# Designing an antibody against a Flavobacteriaceae carrier domain

The target is a carrier domain-containing protein from Flavobacteriaceae, possibly just one domain of it. Its site combines a hydrophobic helical face with acidic residues and an adjoining loop.

Target sequence: MQTETDTKTKVKNYIIESTFDDVEKIKDDTLIFEEGILDSMGLLFLIEFLQEEFNLTTSDEELVVENFQSINNIIAFIESKM

Starting antibody Fv: VH: QVQLQESGPGLVKPSETLSLTCTVSGFSLGGRAYHWVRQAPGKGLEWLGVIIYTGITVYNTPFTSRLTISVDTSKNQFSLKLSSVTAADTAVYYCARSLDSALGHWGQGTLVTVSS VL: EIVLTQSPDFQSVTPKEKVTITCRASQSVRIFLHWYQQKPDQSPKLLIKHKTKLLSGIPSRFSGSGSGTDFTLTINSLEAEDAATYYCQQTYSFPVTFGQGTKLEIK

Computed backbone of the complex, before any changes:
């Protein structure tokens, strides 16, 4: 069973590796899309990562920035699909 | 040098399926997003949808029931199918490749006319 | 859905003049606002990405500015070859949207 801390570590590492921003700038509540760290194309690649890493599926209605706006939001989304 | 080329029938009958292919040369498909955009004669640009090389798609809302975008990475191609077409679907259809989310490379466009 | 409204829809312009085209977004698109030029019977061409970043090969008389919801494309000292239709586009949120276009013609 995957723990919340393990999930958070995987997600945070992906976000850091996907950007050139300073690692110290990205907190659990950082608004990734609002702050321009990722855009809607970045969302598609993030969804690919989440589906592969956590064996999830997503619907078109779920492909909205609000579900993925922060690391905290992403974790909540993953947990809702488990 | 990147080139995108649309291909497919230029004439489609009402109620049938419009089918187009975009062939990408000079690059592999990976790491980029690929878009379909259309432009009715004398009108503005209308975004249809996007696909990434793994097959994840997003469609513009009016088209979700009729549009399918797919990718064939072995042929360096992505495709559009639009079902149940009407005269309102007459347009020039463009494929485009992303550059930092903007559409950096465009095909030359292909006119598709929906007529009996 | 984010609506982009361009102004003006049409402008008749004299060579050497400064031309300003605006794009207003219905909500913030952060930096993800892009500008395209389309000449008759041609594909659109990307001029500026991310509000202000001029693409290689685009003349320096083109520039972009703005923030969040209000963006401007400027052509300093218009040339005859700049007669075209210009579109803004946002890629911040799906669906991707374009402005309605601004047509520039030479007087």
């Amino acid at each position: 069973m995957q723990t919340e801390t393990d999930t958070k570590t995987k997600v945070k590492n992906y976000i850091i590796e996907s950007t050139f921003d300073d690692v110290e700038k990205i907190k659990d509540d950082t608004l990734i899309f609002e702050e321009g760290i990722l855009d809607s194309m970045g969302l598609l690649f993030l969804i690919e990562f989440l589906q592969e890493e956590f064996n999830l599926t997503t619907s078109d209605e779920e492909l909205v920035v609000e579900n993925f706006q922060s690391i905290n939001n992403i974790i909540a989304f993953i947990e809702s699909k488990m | 040098q990147v080139q995108l080329q649309e291909s497919g029938p230029g004439l489609v009958k009402p109620s049938e399926t419009l089918s187009l292919t975009c062939t990408v040369s000079g690059f592999s498909l990976g790491g980029r997003a690929y878009h379909w955009v259309r432009q009715a004669p004398g009108k503005g640009l209308e975004w249809l949808g996007v696909i990434i090389y793994t097959g994840i798609t997003v469609y513009n809302t009016p088209f979700t029931s009729r549009l399918t975008i797919s990718v064939d990475t072995s042929k360096n191609q992505f495709s559009l199918k639009l079902s149940s077409v009407t005269a309102a679907d007459t347009a020039v259809y463009y494929c485009a490749r992303s550059l930092d989310s903007a559409l950096g490379h465009w095909g030359q466009g292909t006119l598709v006319t929906v007529s009996s | 859905e984010i609506v982009l409204t361009q102004s003006p829809d049409f402008q008749s312009v004299t060579p050497k003049e400064k031309v300003t085209i605006t794009c207003r977004a219905s909500q913030s698109v952060r930096i993800f606002l892009h500008w395209y030029q389309q000449k008759p019977d041609q594909s659109p061409k990307l001029l500026i990405k991310h509000k202000t970043k001029l693409l290689s090969g685009i003349p320096s008389r083109f520039s972009g500015s703005g923030s969040g919801t209000d963006f401007t494309l400027t052509i300093n000292s218009l040339e005859a070859e700049d007669a075209a239709t210009y579109y803004c586009q946002q890629t911040y949120s799906f669906p991707v949207t374009f402005g309605q276009g601004t047509k520039l013609e030479i007087k």

All structures and outcomes here come from computer models, without experimental testing. Binder residues carry HC (heavy chain) or LC (light chain), and unprefixed residues belong to the target. Numbering is sequential along each chain. Each candidate is built from the current lead and compared with it, and its swaps are carried forward only where stated.

## The contacts around M41

Problem 1. HC S98, in CDR3, makes no steady target contact. Claim: the HC S98→W candidate and the starting design are predicted to bind about equally. True or false?

Solution. False; the candidate is predicted to bind worse. The tryptophan reaches M41 and L44, but the pose shifts. In this setting, accommodating the ring may cost more than its contacts return.

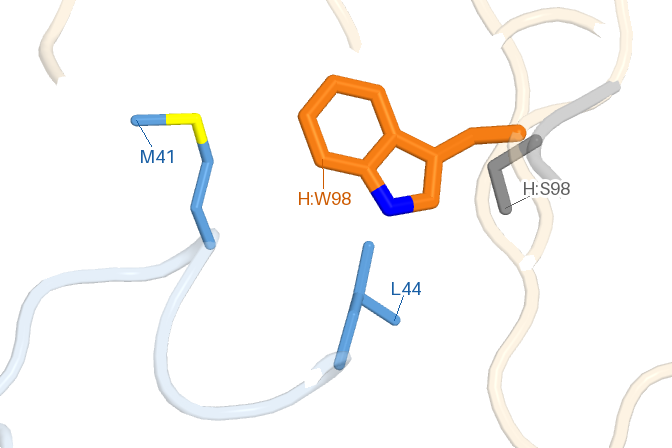
HC S98→W beside M41 and L44, with the old side chain gray, the new one orange and target residues blue. Each close-up shows one of several predicted models, with close polar atoms joined by dashes; the description keeps to bonds found in a majority of the models.

Problem 2. HC I52 rests against L44, F45 and E48, while HC S101 hydrogen-bonds to D39 and touches M41. The LC T91 backbone hydrogen-bonds to S40, and LC F94 covers S40, M41 and L44. Is HC I52→W + HC S101→F + LC T91→K + LC F94→L worth making?

Solution. Probably not; binding is predicted to fall sharply. No reliable pose emerges. Three larger side chains may crowd the interface, but no single swap can be blamed.

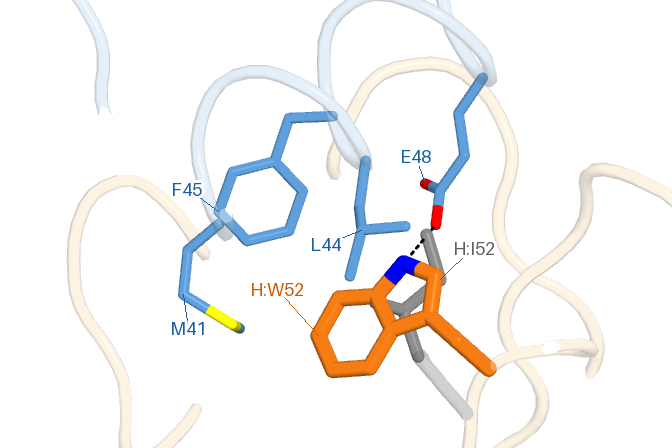
HC I52→W with M41, L44, F45 and E48.

Problem 3. HC V58 only grazes L44 and L63, whereas LC F94 lies against S40, M41 and L44. How would you characterise the outcome of HC V58→I + LC F94→L?

Solution. Predicted binding is impaired. Both new side chains merely brush M41. Losing the broad aromatic surface of LC F94 is a likely cause, although the swaps are not separated.

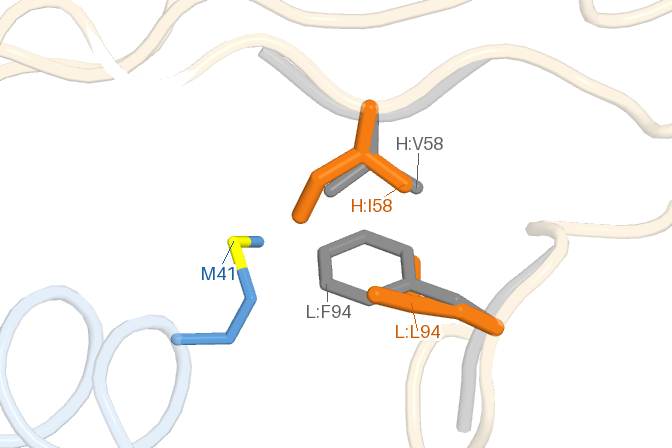
HC V58→I + LC F94→L near M41, with the old binder laid onto the new pose.

Problem 4. LC F94→Y adds a hydroxyl to the ring that meets S40, M41 and L44. Is it harmful or helpful?

Solution. Very harmful, according to the prediction. The candidate cannot be placed confidently on the target. The hydroxyl may lack room or a hydrogen-bond partner in this largely nonpolar spot.

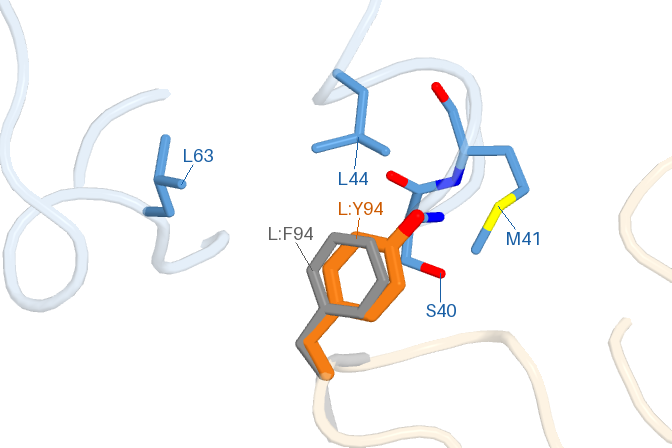
LC F94→Y laid onto the earlier pose, beside S40, M41, L44 and L63.

## LC CDR3 and HC CDR1

Problem 5. LC Y92 touches F33, hydrogen-bonds to the E34 backbone and shares a backbone hydrogen bond with S40. Does LC Y92→S raise, lower or preserve binding?

Solution. It roughly preserves predicted binding, and the current lead stays. In a shifted pose, the serine just skims F20. HC Y53 now meets L44, while LC R30 touches F20 and hydrogen-bonds to the S18 backbone. These gains may offset the lost tyrosine contacts.

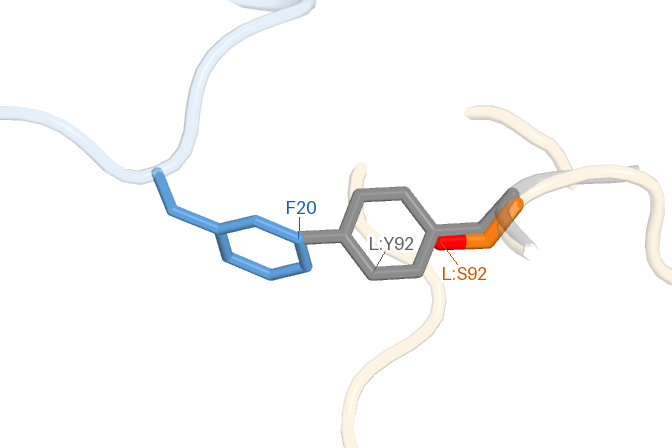
LC Y92→S near F20, with the old binder laid onto the new pose.

Problem 6. HC I56 leans on I47 and E48, and LC Y92 engages F33, E34 and S40. Claim: HC I56→V + LC Y92→T leaves predicted binding about equal to the current lead's. True or false?

Solution. True, and the swaps are not kept. The pose moves, leaving the valine without steady contact and the threonine against F20. New contacts again seem to compensate: HC Y53 with L44, and LC R30 with T19 and F20.

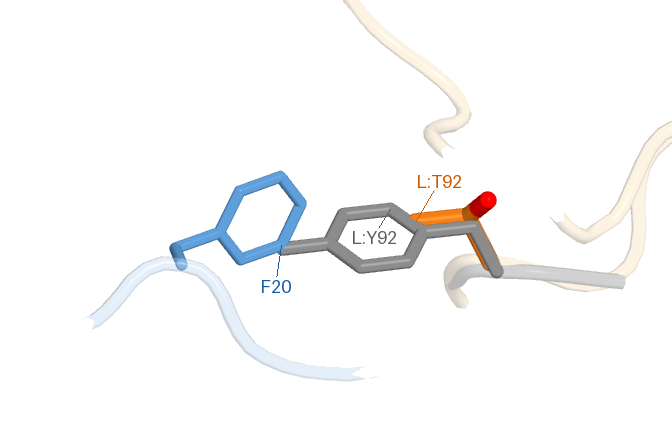
LC Y92→T near F20, with the old binder laid onto the new pose.

Problem 7. HC G31 scarcely reaches F45, while LC F94 sits on S40, M41 and L44. Is HC G31→P + LC F94→Y worth a try?

Solution. Probably not; binding is expected to fall. The binder repositions, with the proline on I47 and L63 and the tyrosine on M41 alone. HC R32 gains contact with E48 and a salt bridge to E52, and LC R30 reaches F20. These additions apparently cannot replace the original fit around LC F94.

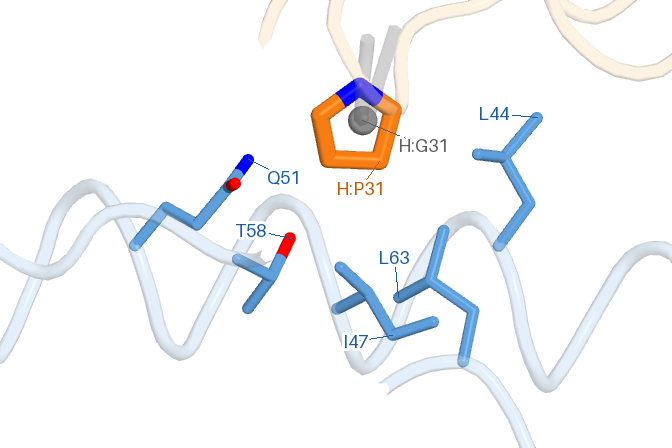
HC G31→P in the new pose, with L44, I47, Q51, T58 and L63.

Problem 8. The small HC A33 makes only glancing contact with M41. How would you describe binding after HC A33→F?

Solution. It is predicted to be severely impaired. Without a dependable pose, the cause is uncertain, but the ring may simply not fit. A light contact need not mean there is space to fill.

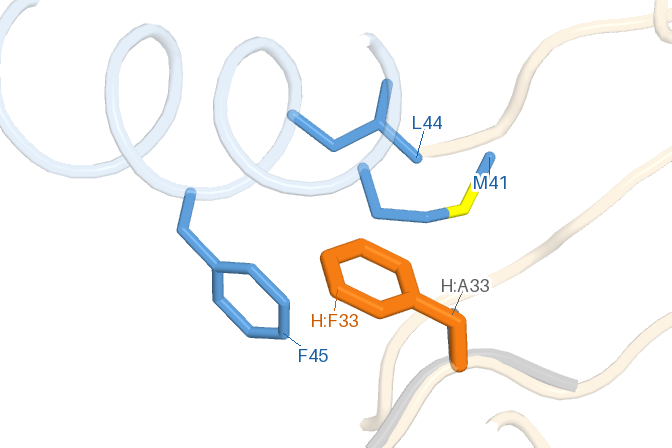
HC A33→F laid onto the earlier pose, beside M41, L44 and F45.

Problem 9. LC S93 lightly brushes S40. Is LC S93→Q harmful or helpful?

Solution. Harmful, the model suggests. The longer glutamine gains contact with F20, so the contacts do not explain the decline.

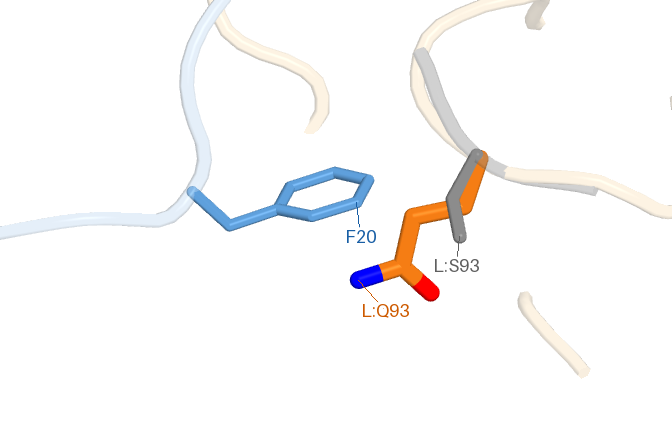
LC S93→Q near F20, with the old binder laid onto the new pose.

## The helical face from M41 to E48

Problem 10. HC I52, in CDR2, nestles against L44, F45 and E48. Does HC I52→Y raise, lower or preserve binding?

Solution. It lowers predicted binding greatly, and no convincing pose remains. Together with the earlier candidate carrying tryptophan here, this suggests that the position has little room for a large ring.

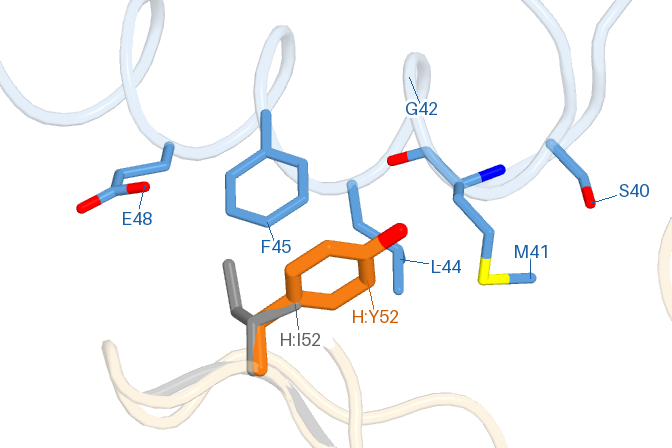
HC I52→Y laid onto the earlier pose, near M41, L44, F45 and E48.

Problem 11. HC T54 rests on E48. Claim: the HC T54→R candidate and the current lead are predicted to bind about equally. True or false?

Solution. False; the candidate is predicted to bind better and becomes the current lead. The arginine lies against E52 and forms a salt bridge with it. As the pose shifts, HC A33 meets F45, LC R30 meets G36, and LC T91 hydrogen-bonds to D39. Both the charge pairing and the new seating may contribute.

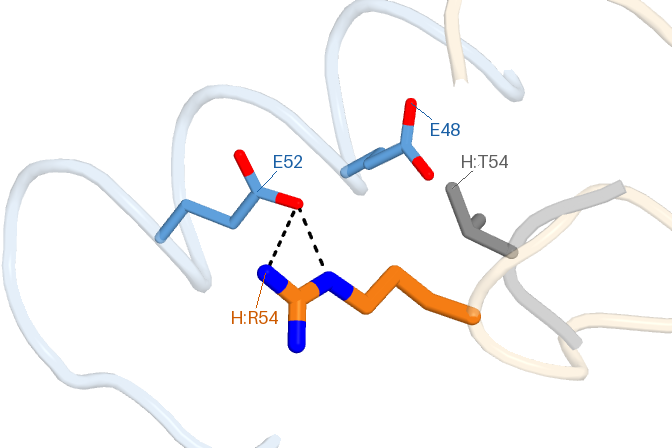
HC T54→R with E48 and E52.

Problem 12. In the current lead, HC G30 has no lasting target contact and HC S98 only grazes M41. Is HC G30→T + HC S98→W worthwhile?

Solution. Probably, yes. A gain in binding is predicted, and both swaps are kept. The tryptophan covers M41 and F45, HC V50 also reaches M41, and the threonine makes no steady contact.

Burying this hydrophobic patch plausibly helps. The same tryptophan is unfavorable in the starting design, where it meets L44 instead of F45, so the pose that accompanies HC R54 may suit it better. An indirect contribution from HC T30 remains possible.

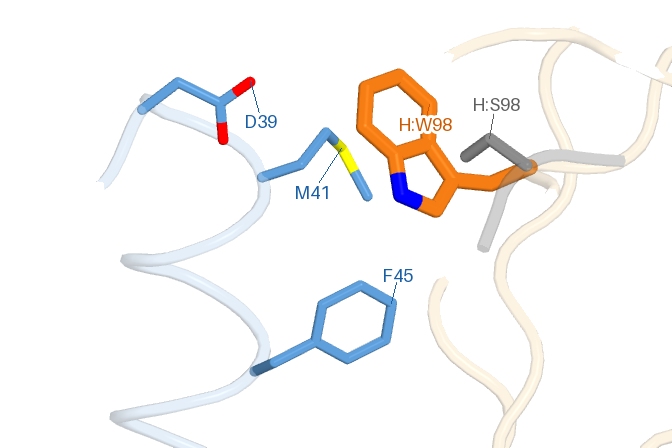
HC S98→W with D39, M41 and F45.

Problem 13. HC I52 now touches L44 and F45, while HC R54 touches E48 and salt-bridges to E52. LC R30 meets G36 and holds E34 through a salt bridge and a hydrogen bond. LC Y92 lies on F33 and hydrogen-bonds to the F33 and S40 backbones. How would you characterise the outcome of HC I52→S + HC R54→S + LC R30→K + LC Y92→F?

Solution. Predicted binding improves, and all four swaps enter the current lead. Both serines hydrogen-bond to E48, with HC S54 also using its backbone and HC S52 still touching L44. LC K30 lies along E35 and G36. LC F92 contacts F33 and E34 and keeps the backbone bond to S40. Elsewhere, HC R32 reaches F45, and HC V50 and HC I56 replace HC V58 against L44.

Small hydroxyl side chains around the E48 carboxylate may outweigh the two lost salt bridges, though no swap can be credited alone.

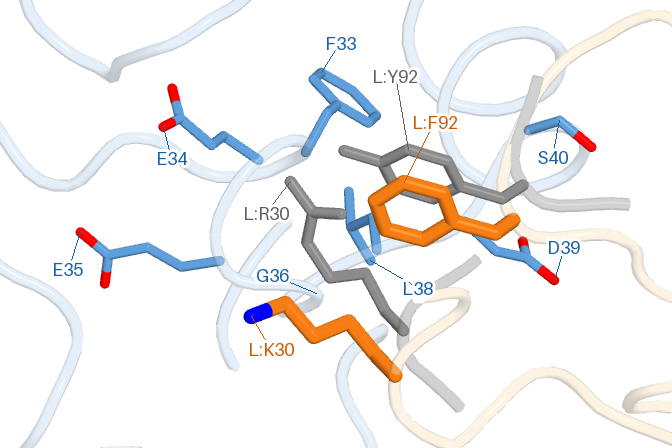
LC R30→K + LC Y92→F beside F33, E34, E35, G36 and S40.

Problem 14. HC S52 and HC S54 hydrogen-bond to E48, HC W98 covers M41 and F45, and LC K30 touches E35 and G36. Is HC S52→I + HC S54→T + HC W98→S + LC K30→V harmful or helpful?

Solution. Strongly harmful, by prediction. HC I52 and HC T54 touch E48 without hydrogen-bonding to it, HC S98 hardly reaches M41, and LC V30 meets E34. Supporting contacts from HC R32 to F45, HC V50 to M41 and HC I56 to L44 disappear, although HC S101 picks up D39 and M41. Losing both the E48 bonds and the tryptophan's coverage probably explains much of the drop.

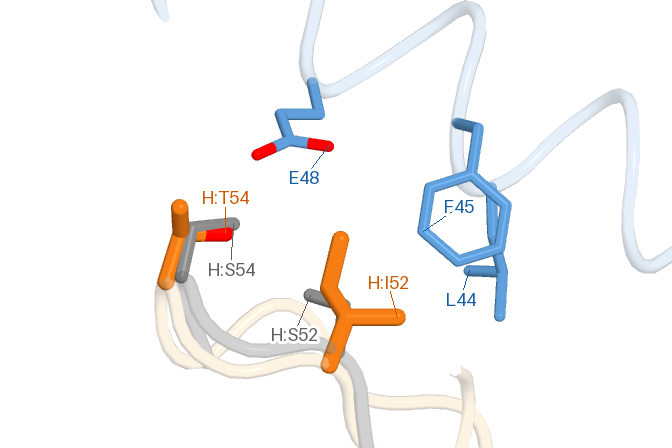
HC S52→I + HC S54→T with L44, F45 and E48.

## The flanks near E35 and I47

Problem 15. LC K30 runs alongside E35 and G36. Does LC K30→Q raise, lower or preserve binding?

Solution. It lowers modelled binding. The glutamine keeps both contacts and adds a hydrogen bond to the E34 backbone, while HC R32 loses F45. A positive charge near the acidic E34 and E35 may matter even without a direct salt bridge.

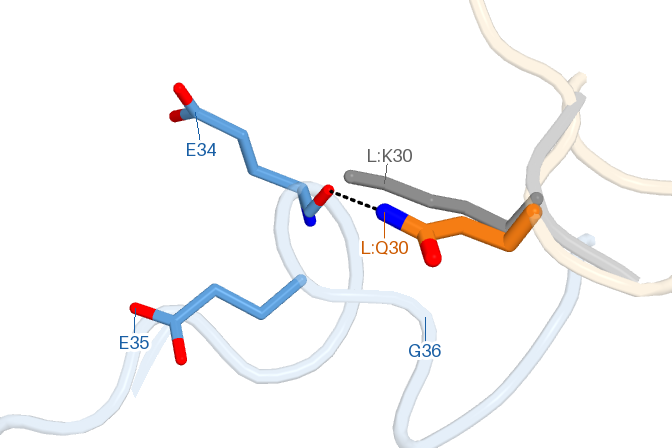
LC K30→Q with E34, E35 and G36.

Problem 16. HC I56 fits against L44, I47 and E48. Claim: the HC I56→W candidate and the current lead are predicted to bind about equally. True or false?

Solution. False; the candidate is predicted to bind far worse. The tryptophan spreads over L43, L44, I47 and L63 but leaves E48. HC S101 gains F20, while HC R32 loses F45. Despite its wider reach, the bulky ring may disturb the neighboring fit.

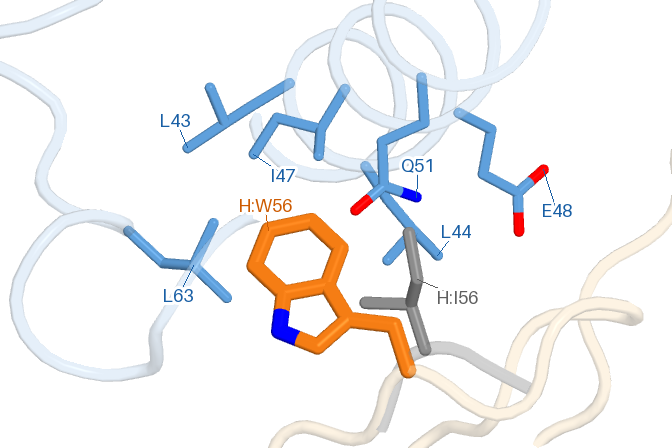
HC I56→W with L43, L44, I47, E48, Q51 and L63.

Problem 17. HC I56 contacts L44, I47 and E48, and LC K30 contacts E35 and G36. LC F92 engages F33, E34 and S40, and LC F94 rests on S40 and M41. Is HC I56→V + LC K30→G + LC F92→W + LC F94→Y worth making?

Solution. Probably not; a steep fall in binding is predicted, with no trustworthy pose. LC F94→Y is a suspect, since it is damaging alone in the starting design, but the lost charge and other size changes may contribute.

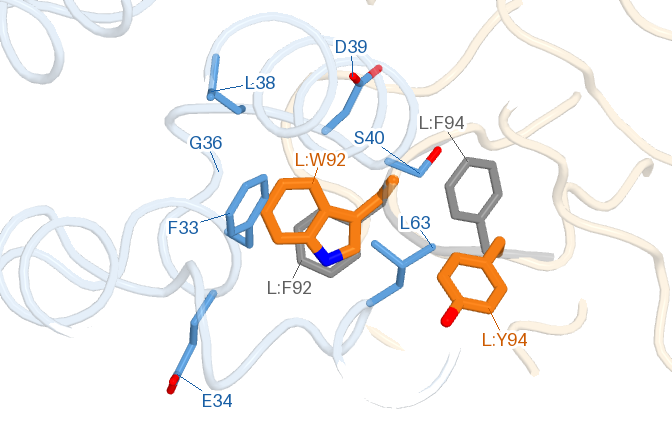
LC F92→W + LC F94→Y laid onto the earlier pose, near F33, E34, D39 and S40.

## The whole interface

The best design is candidate 13, which has a confidently modelled interface and is predicted to bind far better than the start. Its net changes are HC G30→T + HC I52→S + HC T54→S + HC S98→W + LC R30→K + LC Y92→F.

Final sequence: VH: QVQLQESGPGLVKPSETLSLTCTVSGFSLTGRAYHWVRQAPGKGLEWLGVISYSGITVYNTPFTSRLTISVDTSKNQFSLKLSSVTAADTAVYYCARWLDSALGHWGQGTLVTVSS VL: EIVLTQSPDFQSVTPKEKVTITCRASQSVKIFLHWYQQKPDQSPKLLIKHKTKLLSGIPSRFSGSGSGTDFTLTINSLEAEDAATYYCQQTFSFPVTFGQGTKLEIK

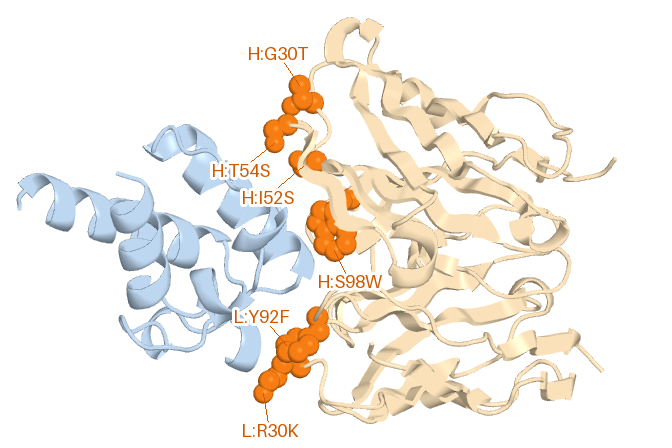
The final complex, with the target pale blue, the binder pale orange and side chains that differ from the start as orange spheres.

The predictions favor hydrophobic coverage of M41, L44 and F45, with polar partners around it. Aromatic HC W98 and LC F94 and aliphatic HC V50 and HC I56 supply much of that coverage, though the tryptophan's value depends on the surrounding design. Serines at HC 52 and HC 54 appear well suited to E48, as does a positive side chain at LC 30 to E34 and E35. LC F32 covers the G36–D39 loop, while LC T91 and LC F92 hold S40 through their backbones, and the side chain at LC 92 tolerates some variation.

The predictions argue against large rings at HC 33, HC 52 and HC 56, against replacing LC F94, especially with tyrosine, and against removing the charge at LC 30. Extra contacts seem useful only when the fit along the central helix survives.